A minibinder for an anti-sigma factor antagonist, worked through mutation by mutation

The target is an anti-sigma factor antagonist from Cyanophyceae, possibly one domain of a longer protein. Proteins of this family help control transcription by binding anti-sigma factors.

Target sequence: MSVVVSTFQPMVIQPPETLDVSTAPVFQADLMAAIAASSADIWVDMAEVTSLDSAGLMALVTGLTRAQSLNREFYLCNVSSSARIVFELTQLDRIFAFKEESLPAKPLAA

The site combines helical and loop residues. One part is formed by the target's Ser54, Leu57, Met58, Val61 and Thr62, continuing to Thr65, Arg66 and Ser69. Beside it lie Ile85, Val86, Leu89, Thr90, Gln91, Leu92 and Ile95, with Leu52 and Asp53 in a loop. The surface is therefore largely greasy, with polar groups scattered through it.

The binder is a 63-residue minibinder that meets this site with two helices.

Starting design: MISKEEKKELEEARKFLIDLIDASKEYQKEYPDDEEMVSDFKRFEELFSKRLEQVEKILKEDE

A model of the two together, with the target as the first chain:
Amino acid sequence: MSVVVSTFQPMVIQPPETLDVSTAPVFQADLMAAIAASSADIWVDMAEVTSLDSAGLMALVTGLTRAQSLNREFYLCNVSSSARIVFELTQLDRIFAFKEESLPAKPLAA
Amino acid sequence: MISKEEKKELEEARKFLIDLIDASKEYQKEYPDDEEMVSDFKRFEELFSKRLEQVEKILKEDE
């Protein structure tokens, strides 16, 4: 995970292509550690995610919960149209905020 | 009245909601000393449970 250290830059996290029961525990642990290590708002870039199950969703919900407890914004970015339908039908769209596909440029780590 | 495609999507959402409810209950046990996390997972369990009831009503009335 590459993070640009800045007071105004969001922390951008990219889950694995398959975010499911096999990968979600590690992703959740990494997400929680990243949230704890920074004061930045969190943007989760879903552009590479092609497979998502309930374990993956709970990893995202857990990160959201932690961010909210620390008064930080948590956004899902680049969510596919098929995944958007799942969020809407489960009403997860009531708890997640979504951003447009274009993020601010990700500067290379020095 | 719902389309066949909408019915399939609701059936998938039902599966997600059942799993989300179960996970919310388990996560309440995983963070016993973090009262904020436990409280949030209880809230999510309630949210998902209410939505599951709605989805099940829609699916049953369409049968």
């Amino acid at each position: 995970m590459s993070v640009v250290v800045s007071t105004f830059q969001p922390m951008v996290i990219q889950p694995p292509e398959t975010l499911d029961v096999s990968t979600a525990p590690v992703f959740q642990a990494d997400l929680m550690a990243a949230i704890a290590a920074s004061s930045a708002d969190i943007w989760v870039d879903m552009a590479e995610v092609t497979s998502l199950d309930s374990a993956g969703l709970m990893a995202l919900v857990t990160g959201l919960t932690r961010a909210q407890s620390l008064n930080r914004e948590f956004y899902l970015c680049n969510v596919s149209s098929s995944a958007r339908i799942v969020f809407e039908l489960t009403q997860l769209d009531r708890i997640f905020a979504f951003k447009e596909e274009s993020l601010p440029a990700k500067p290379l780590a020095a | 009245m719902i389309s066949k495609e909408e019915k399939k999507e609701l059936e998938e959402a039902r599966k997600f909601l059942i799993d989300l409810i179960d996970a919310s209950k388990e996560y309440q046990k995983e963070y016993p000393d973090d009262e904020e996390m436990v409280s949030d997972f209880k809230r999510f369990e309630e949210l998902f449970s209410k939505r599951l009831e709605q989805v099940e009503k829609i699916l049953k009335e369409d049968e």

Structures and outcomes alike are computed, not measured; they are likely but unverified. At the start, the binder's helix 1 placed Phe16 against the target's Asp53, Ser54, Leu57 and Val86, and Leu20 against Leu57 and Met58. Its helix 2 placed Phe41 on the target's Met58 and Thr62, Phe44 on Val61 and Ile95, and Arg51 on Thr90 and Gln91, with a side-chain hydrogen bond to the backbone of Leu89. Each step below was tried on the best design so far.

The first step was D19G+L47F; with both in place, the binder was predicted to bind the target more readily, and they were carried forward. On helix 1, Asp19 had hydrogen-bonded to the target's Ser54, and Gly19 gave that up. On helix 2, Leu47 had made only light contact, while Phe47 lay firmly against the target's Gln91 and Ile95. The larger aromatic surface may have outweighed the lost hydrogen bond, though the two were not tested apart.

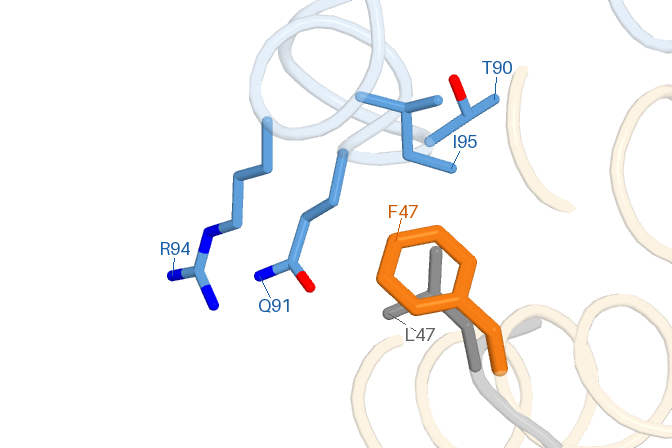
L47F on the binder, with the old side chain in gray, the new one in orange and the target's Thr90, Gln91, Arg94 and Ile95 in blue. Only one of the repeated predictions is pictured each time, with dashes for its possible hydrogen bonds; the text goes by what most predictions agree on, which may be fewer bonds.

Next came L17H+F44L, computed against the best design so far: negative for binding, so it was dropped. His17, on helix 1, kept Leu17's contact with the target's Thr90 and added a side-chain hydrogen bond to that residue's backbone. Leu44, on helix 2, still touched Val61 but no longer Ile95. The loss of greasy contact at Ile95 may have contributed, but the step does not separate the two mutations.

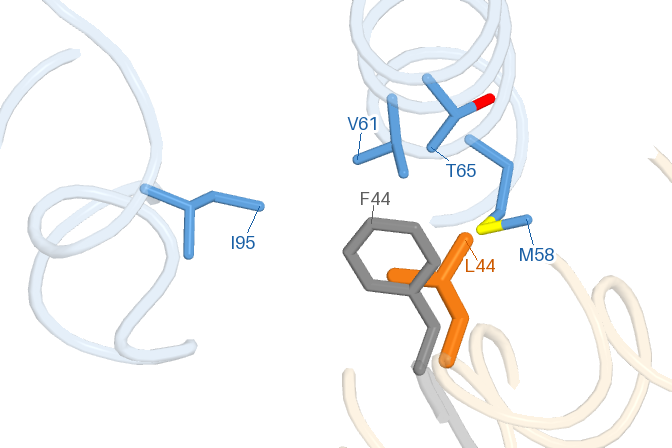
F44L on the binder, with the target's Met58, Val61, Thr65 and Ile95.

In L10I+L20I+D40Y against the best design so far, the predicted advantage went to the best design, which stayed. Ile10 had a weaker hold on the target's Leu89 than Leu10, and Ile20 kept Leu57 but lost Met58. Tyr40 remained on Thr65, as Asp40 had been. The thinner nonpolar contact on helix 1 is a plausible cause, shared among three changes.

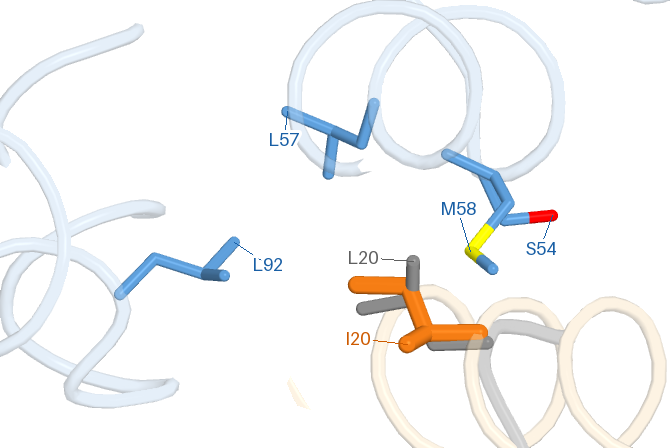
L20I on the binder, with the target's Ser54, Leu57, Met58 and Leu92.

If L20A+R51H was made, the binder was predicted to bind the target far worse, and the step was not kept. Leu20 had covered the target's Leu57 and Met58; Arg51 had reached Leu89, Thr90 and Gln91. The model could not place either replacement reliably. Alanine offers much less nonpolar surface than leucine, which may be part of the reason.

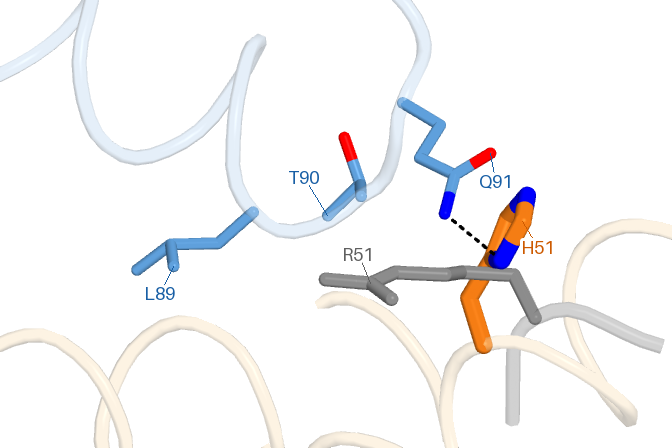
R51H on the binder, with the target's Leu89, Thr90 and Gln91.

With F16K+R51M, the best design so far was predicted to remain much the better binder, and it was retained. Phe16 had lain among the target's Leu52, Asp53, Ser54, Leu57 and Val86, and its backbone had hydrogen-bonded to Ser54. Again neither new side chain had a dependable position. A charged lysine is probably a poor replacement for an aromatic ring beside Leu57 and Val86, although Arg51 changed too.

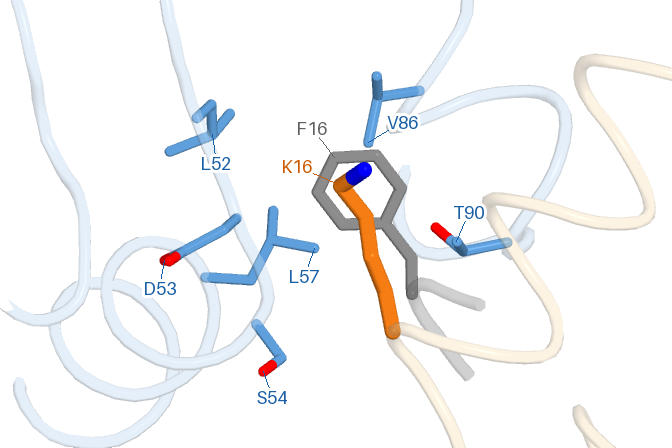
F16K on the binder, with the target's Leu52, Asp53, Ser54, Leu57, Val86 and Thr90.

With K15G+F41H, the binder was predicted to bind the target about as before, and the best design was left unchanged. Residue 15 sat at the edge of the interface, near the target's Ser54, with either side chain. His41 lost Phe41's contact with Met58 but gained a hydrogen bond to Thr62. That polar gain may have offset the nonpolar loss.

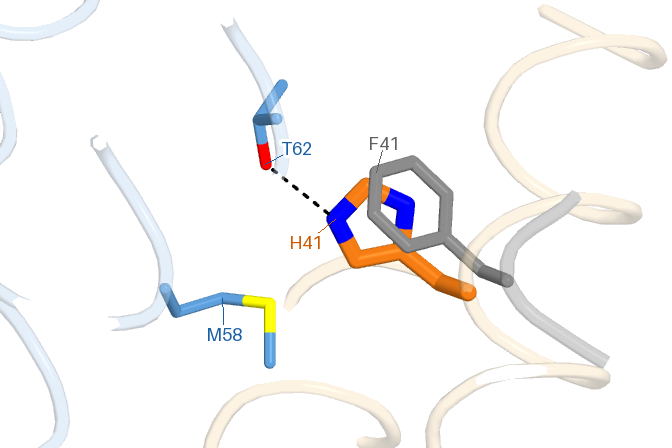
F41H on the binder, with the target's Met58 and Thr62.

F16S+R51K was computed against the best design so far as strongly negative for binding, and was rejected. Ser16 kept only faint contact with the target's Ser54, Leu57, Val86 and Thr90. Lys51 still touched Thr90 and Gln91 but lost the hydrogen bond to the backbone of Leu89. Serine is small and polar, so it probably could not replace the greasy surface of Phe16.

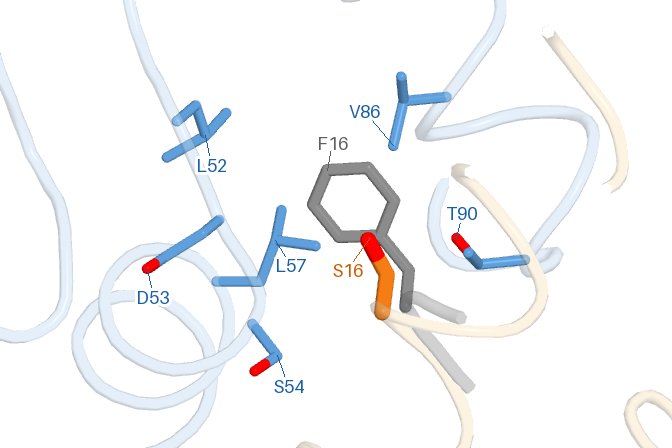
F16S on the binder, with the target's Leu52, Asp53, Ser54, Leu57, Val86 and Thr90.

For L20V+F41Y against the best design so far, the predicted advantage was heavily with the best design, which stood. Yet Val20 kept the target's Leu57 and Met58 and added Ser54, while Tyr41 kept Met58 and hydrogen-bonded to Thr62. The backbone hydrogen bond from Phe16 to Ser54 disappeared, but the contacts do not adequately explain so large a drop.

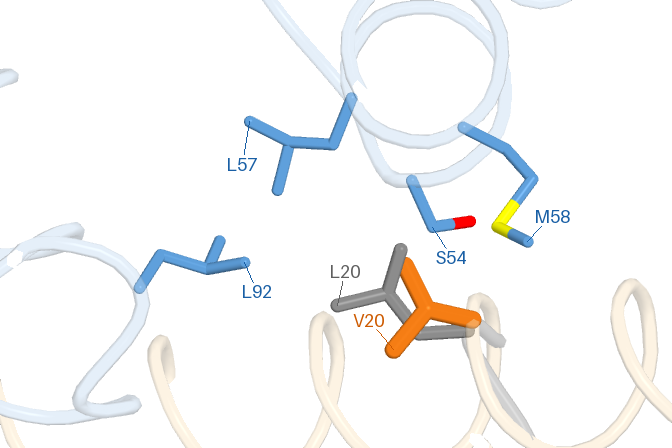
L20V on the binder, with the target's Ser54, Leu57, Met58 and Leu92.

If K15R+E36K was made, the binder was predicted to bind the target about equally well; neither mutation was adopted. Arg15 had no lasting contact with the target. On helix 2, Lys36 settled on Ser69, which Glu36 had only grazed. One modest contact at the rim apparently added little.

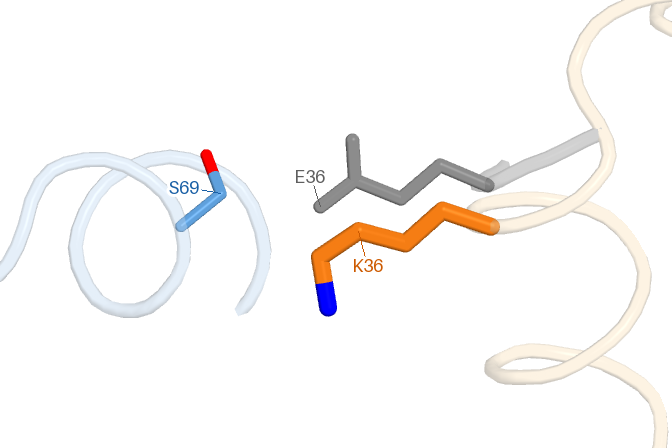
E36K on the binder, with the target's Ser69.

With E9K+E36D, the best design so far was predicted to be roughly matched, and it was kept as it was. Lys9 held the same contact with the target's Ile85 as Glu9, despite the reversed charge. Asp36, shorter than Glu36, lost its slight touch on Ser69. Charge seems to matter little at position 9, unless the two effects cancelled.

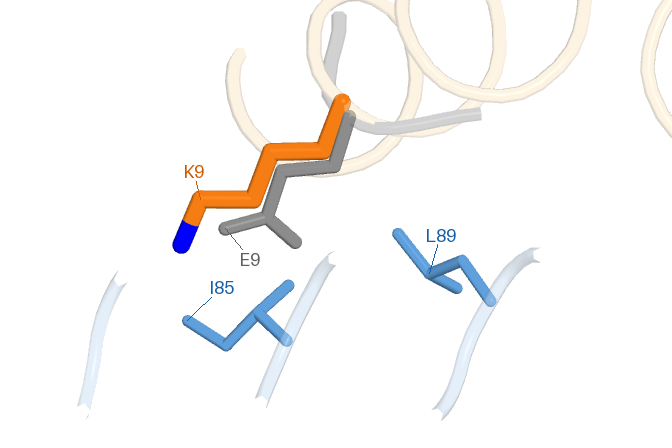
E9K on the binder, with the target's Ile85 and Leu89.

With F16L+E36Y, the binder was predicted to bind the target more readily, and both mutations were carried forward. Leu16 gave up the target's Leu52 and Val86 but kept Asp53, Ser54 and Leu57, and reached Thr90. Tyr36 spread over Thr65, Gln68 and Ser69, where Glu36 had barely made contact. The broad aromatic side chain is a likely contributor, while Leu16 at least kept position 16 nonpolar.

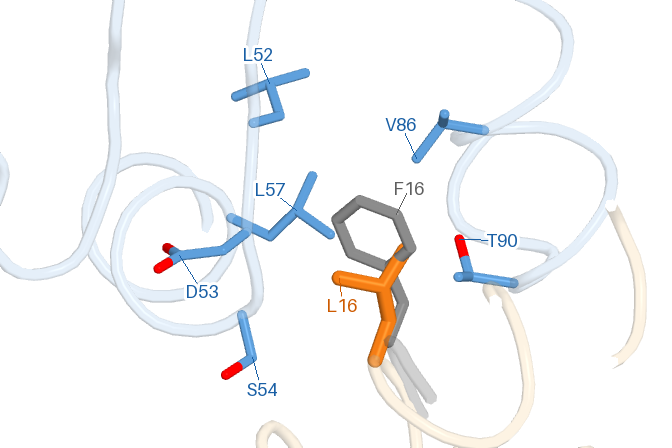
F16L on the binder, with the target's Leu52, Asp53, Ser54, Leu57, Val86 and Thr90.

Y36F+R51E, computed against the best design so far, came out flat for binding and was not adopted. Phe36 kept all of Tyr36's contacts with the target's Thr65, Gln68 and Ser69, so the hydroxyl may be dispensable. Glu51 kept Gln91 but lost Thr90 and the hydrogen bond to the backbone of Leu89, with no net penalty predicted for the pair.

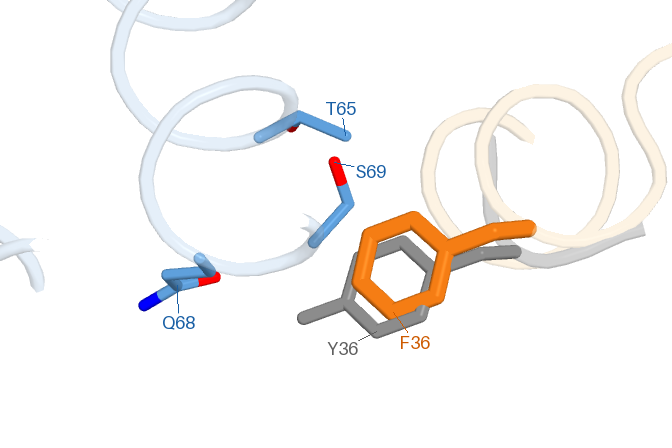
Y36F on the binder, with the target's Thr65, Gln68 and Ser69.

In A23R+D40S+F44L against the best design so far, the predicted advantage went to the variant, and all three mutations were carried forward. Arg23, on helix 1, kept Ala23's contact with the target's Met58, added Ser54 and Ala55, and hydrogen-bonded to Ser54. Ser40 largely let go of Thr65, and Leu44 kept Val61 but not Ile95. Since the other two changes lost contact, the long, polar arginine is the likeliest source of the gain, though it was not isolated.

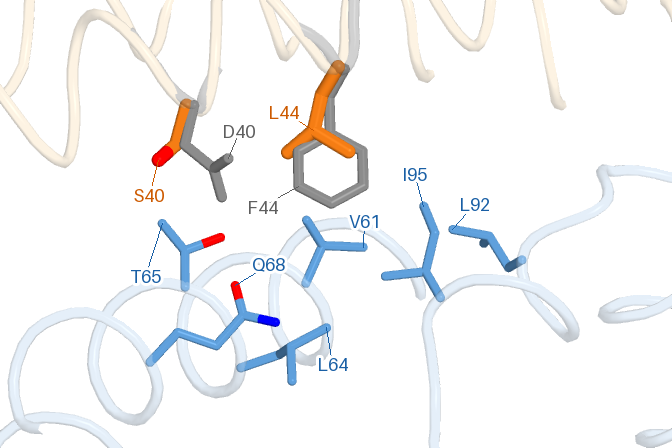
F44L and D40S on the binder, with the target's Val61, Leu64, Thr65, Gln68, Leu92 and Ile95.

If Y27K+Y36E was made, the binder was predicted to bind the target about equally well, and the best design stayed in place. Lys27 retained Tyr27's hydrogen bond to the target's Gln28 and its contacts with Met58 and Thr62. Glu36 kept only Ser69. Lysine's length and polarity may let it stand in for tyrosine at position 27.

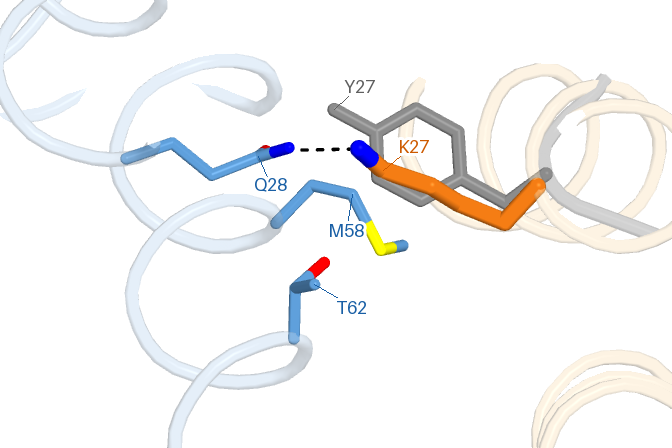
Y27K on the binder, with the target's Gln28, Met58 and Thr62.

With F41Y+R51F, the best design so far was predicted to be by far the better binder, and it was kept. Tyr41 held the target's Met58 and hydrogen-bonded to Thr62. Phe51 touched Gln91 but lost Thr90 and the hydrogen bond to the backbone of Leu89. These losses resemble those of the tolerated R51E, so they do not by themselves explain the large drop.

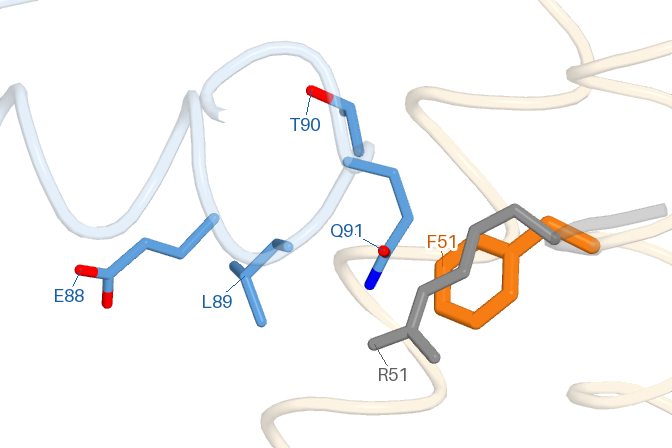
R51F on the binder, with the target's Glu88, Leu89, Thr90 and Gln91.

With M37Y+R51L, the binder was predicted to bind the target much less readily, and the step was discarded. Tyr37 left the target's Thr65 and Arg66 for Thr62. Leu51 still lay on Thr90 and Gln91 but could not make the side-chain hydrogen bond to the backbone of Leu89. The altered contacts at position 37 may matter, but the two mutations cannot be separated.

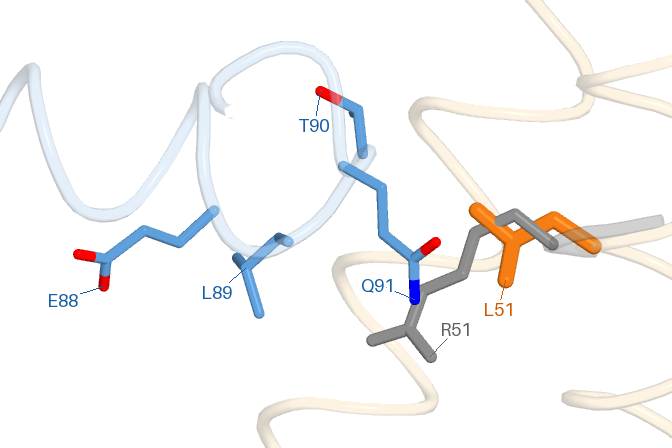
R51L on the binder, with the target's Glu88, Leu89, Thr90 and Gln91.

L16Y+L20S was computed against the best design so far as strongly negative for binding, and was turned down. Tyr16 actually touched more of the target, including Leu52, Ser54 and Val86, and hydrogen-bonded to the backbone of Leu52. Ser20, however, kept only Met58, losing Ser54 and Leu57. Replacing a greasy leucine with a small polar serine may have cost more than Tyr16 gained.

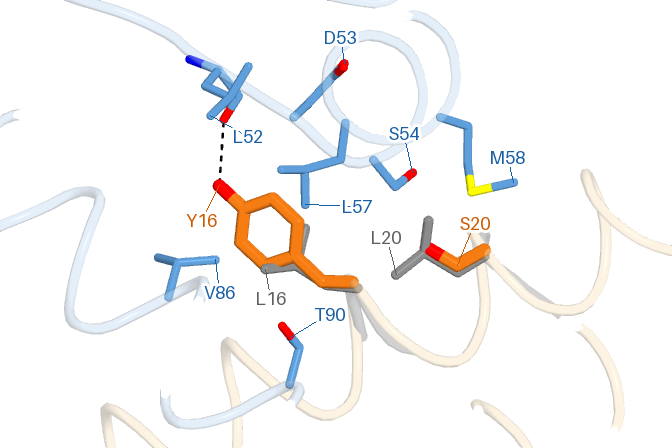
L16Y and L20S on the binder, with the target's Leu52, Asp53, Ser54, Leu57, Met58, Val86 and Thr90.

The best design overall is therefore the one reached with A23R+D40S+F44L, which also carries D19G, L47F, F16L and E36Y. It is predicted to bind far better than the starting design.

Final design: MISKEEKKELEEARKLLIGLIDRSKEYQKEYPDDEYMVSSFKRLEEFFSKRLEQVEKILKEDE

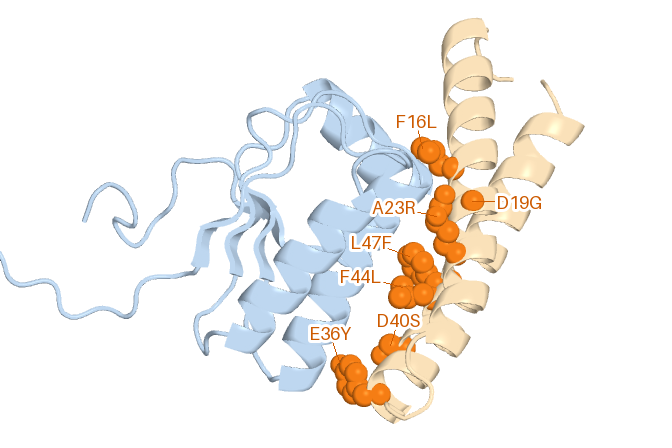
The whole final complex, with the target in pale blue, the binder in pale orange and the side chains that differ from the start as orange spheres.

Taken together, the predictions favor a binder with a nonpolar core on helix 1. Position 20 favors leucine against the target's Leu57 and Met58: every step that replaced it, with isoleucine, alanine, valine or serine, fared worse, though always alongside other changes. Position 16 favors a nonpolar side chain, leucine or phenylalanine; lysine and serine appeared only in steps with large losses, as did tyrosine, which came with L20S.

Around that core, the predictions favor reach and breadth. Arginine at position 23 can engage the target's Ser54, and an aromatic ring at position 36 can cover Thr65, Gln68 and Ser69, though glutamate there was tolerated beside Y27K. Phenylalanine at position 47 suits Gln91 and Ile95. Leucine at position 44 appeared in both a losing and a winning step, so its own effect is unclear.

Arginine at position 51 is a sensible default for the Leu89 backbone and Thr90, but not a proven need: five replacements came with large losses, each beside another mutation, while glutamate was tolerated. At position 41, phenylalanine is the cautious choice, since tyrosine appeared only in steps with large losses, although histidine was neutral. Positions 9 and 15 look permissive. What to avoid, above all, is putting small or charged side chains where the binder's helix 1 meets the target's greasy patch, or judging a mutation by its number of contacts alone.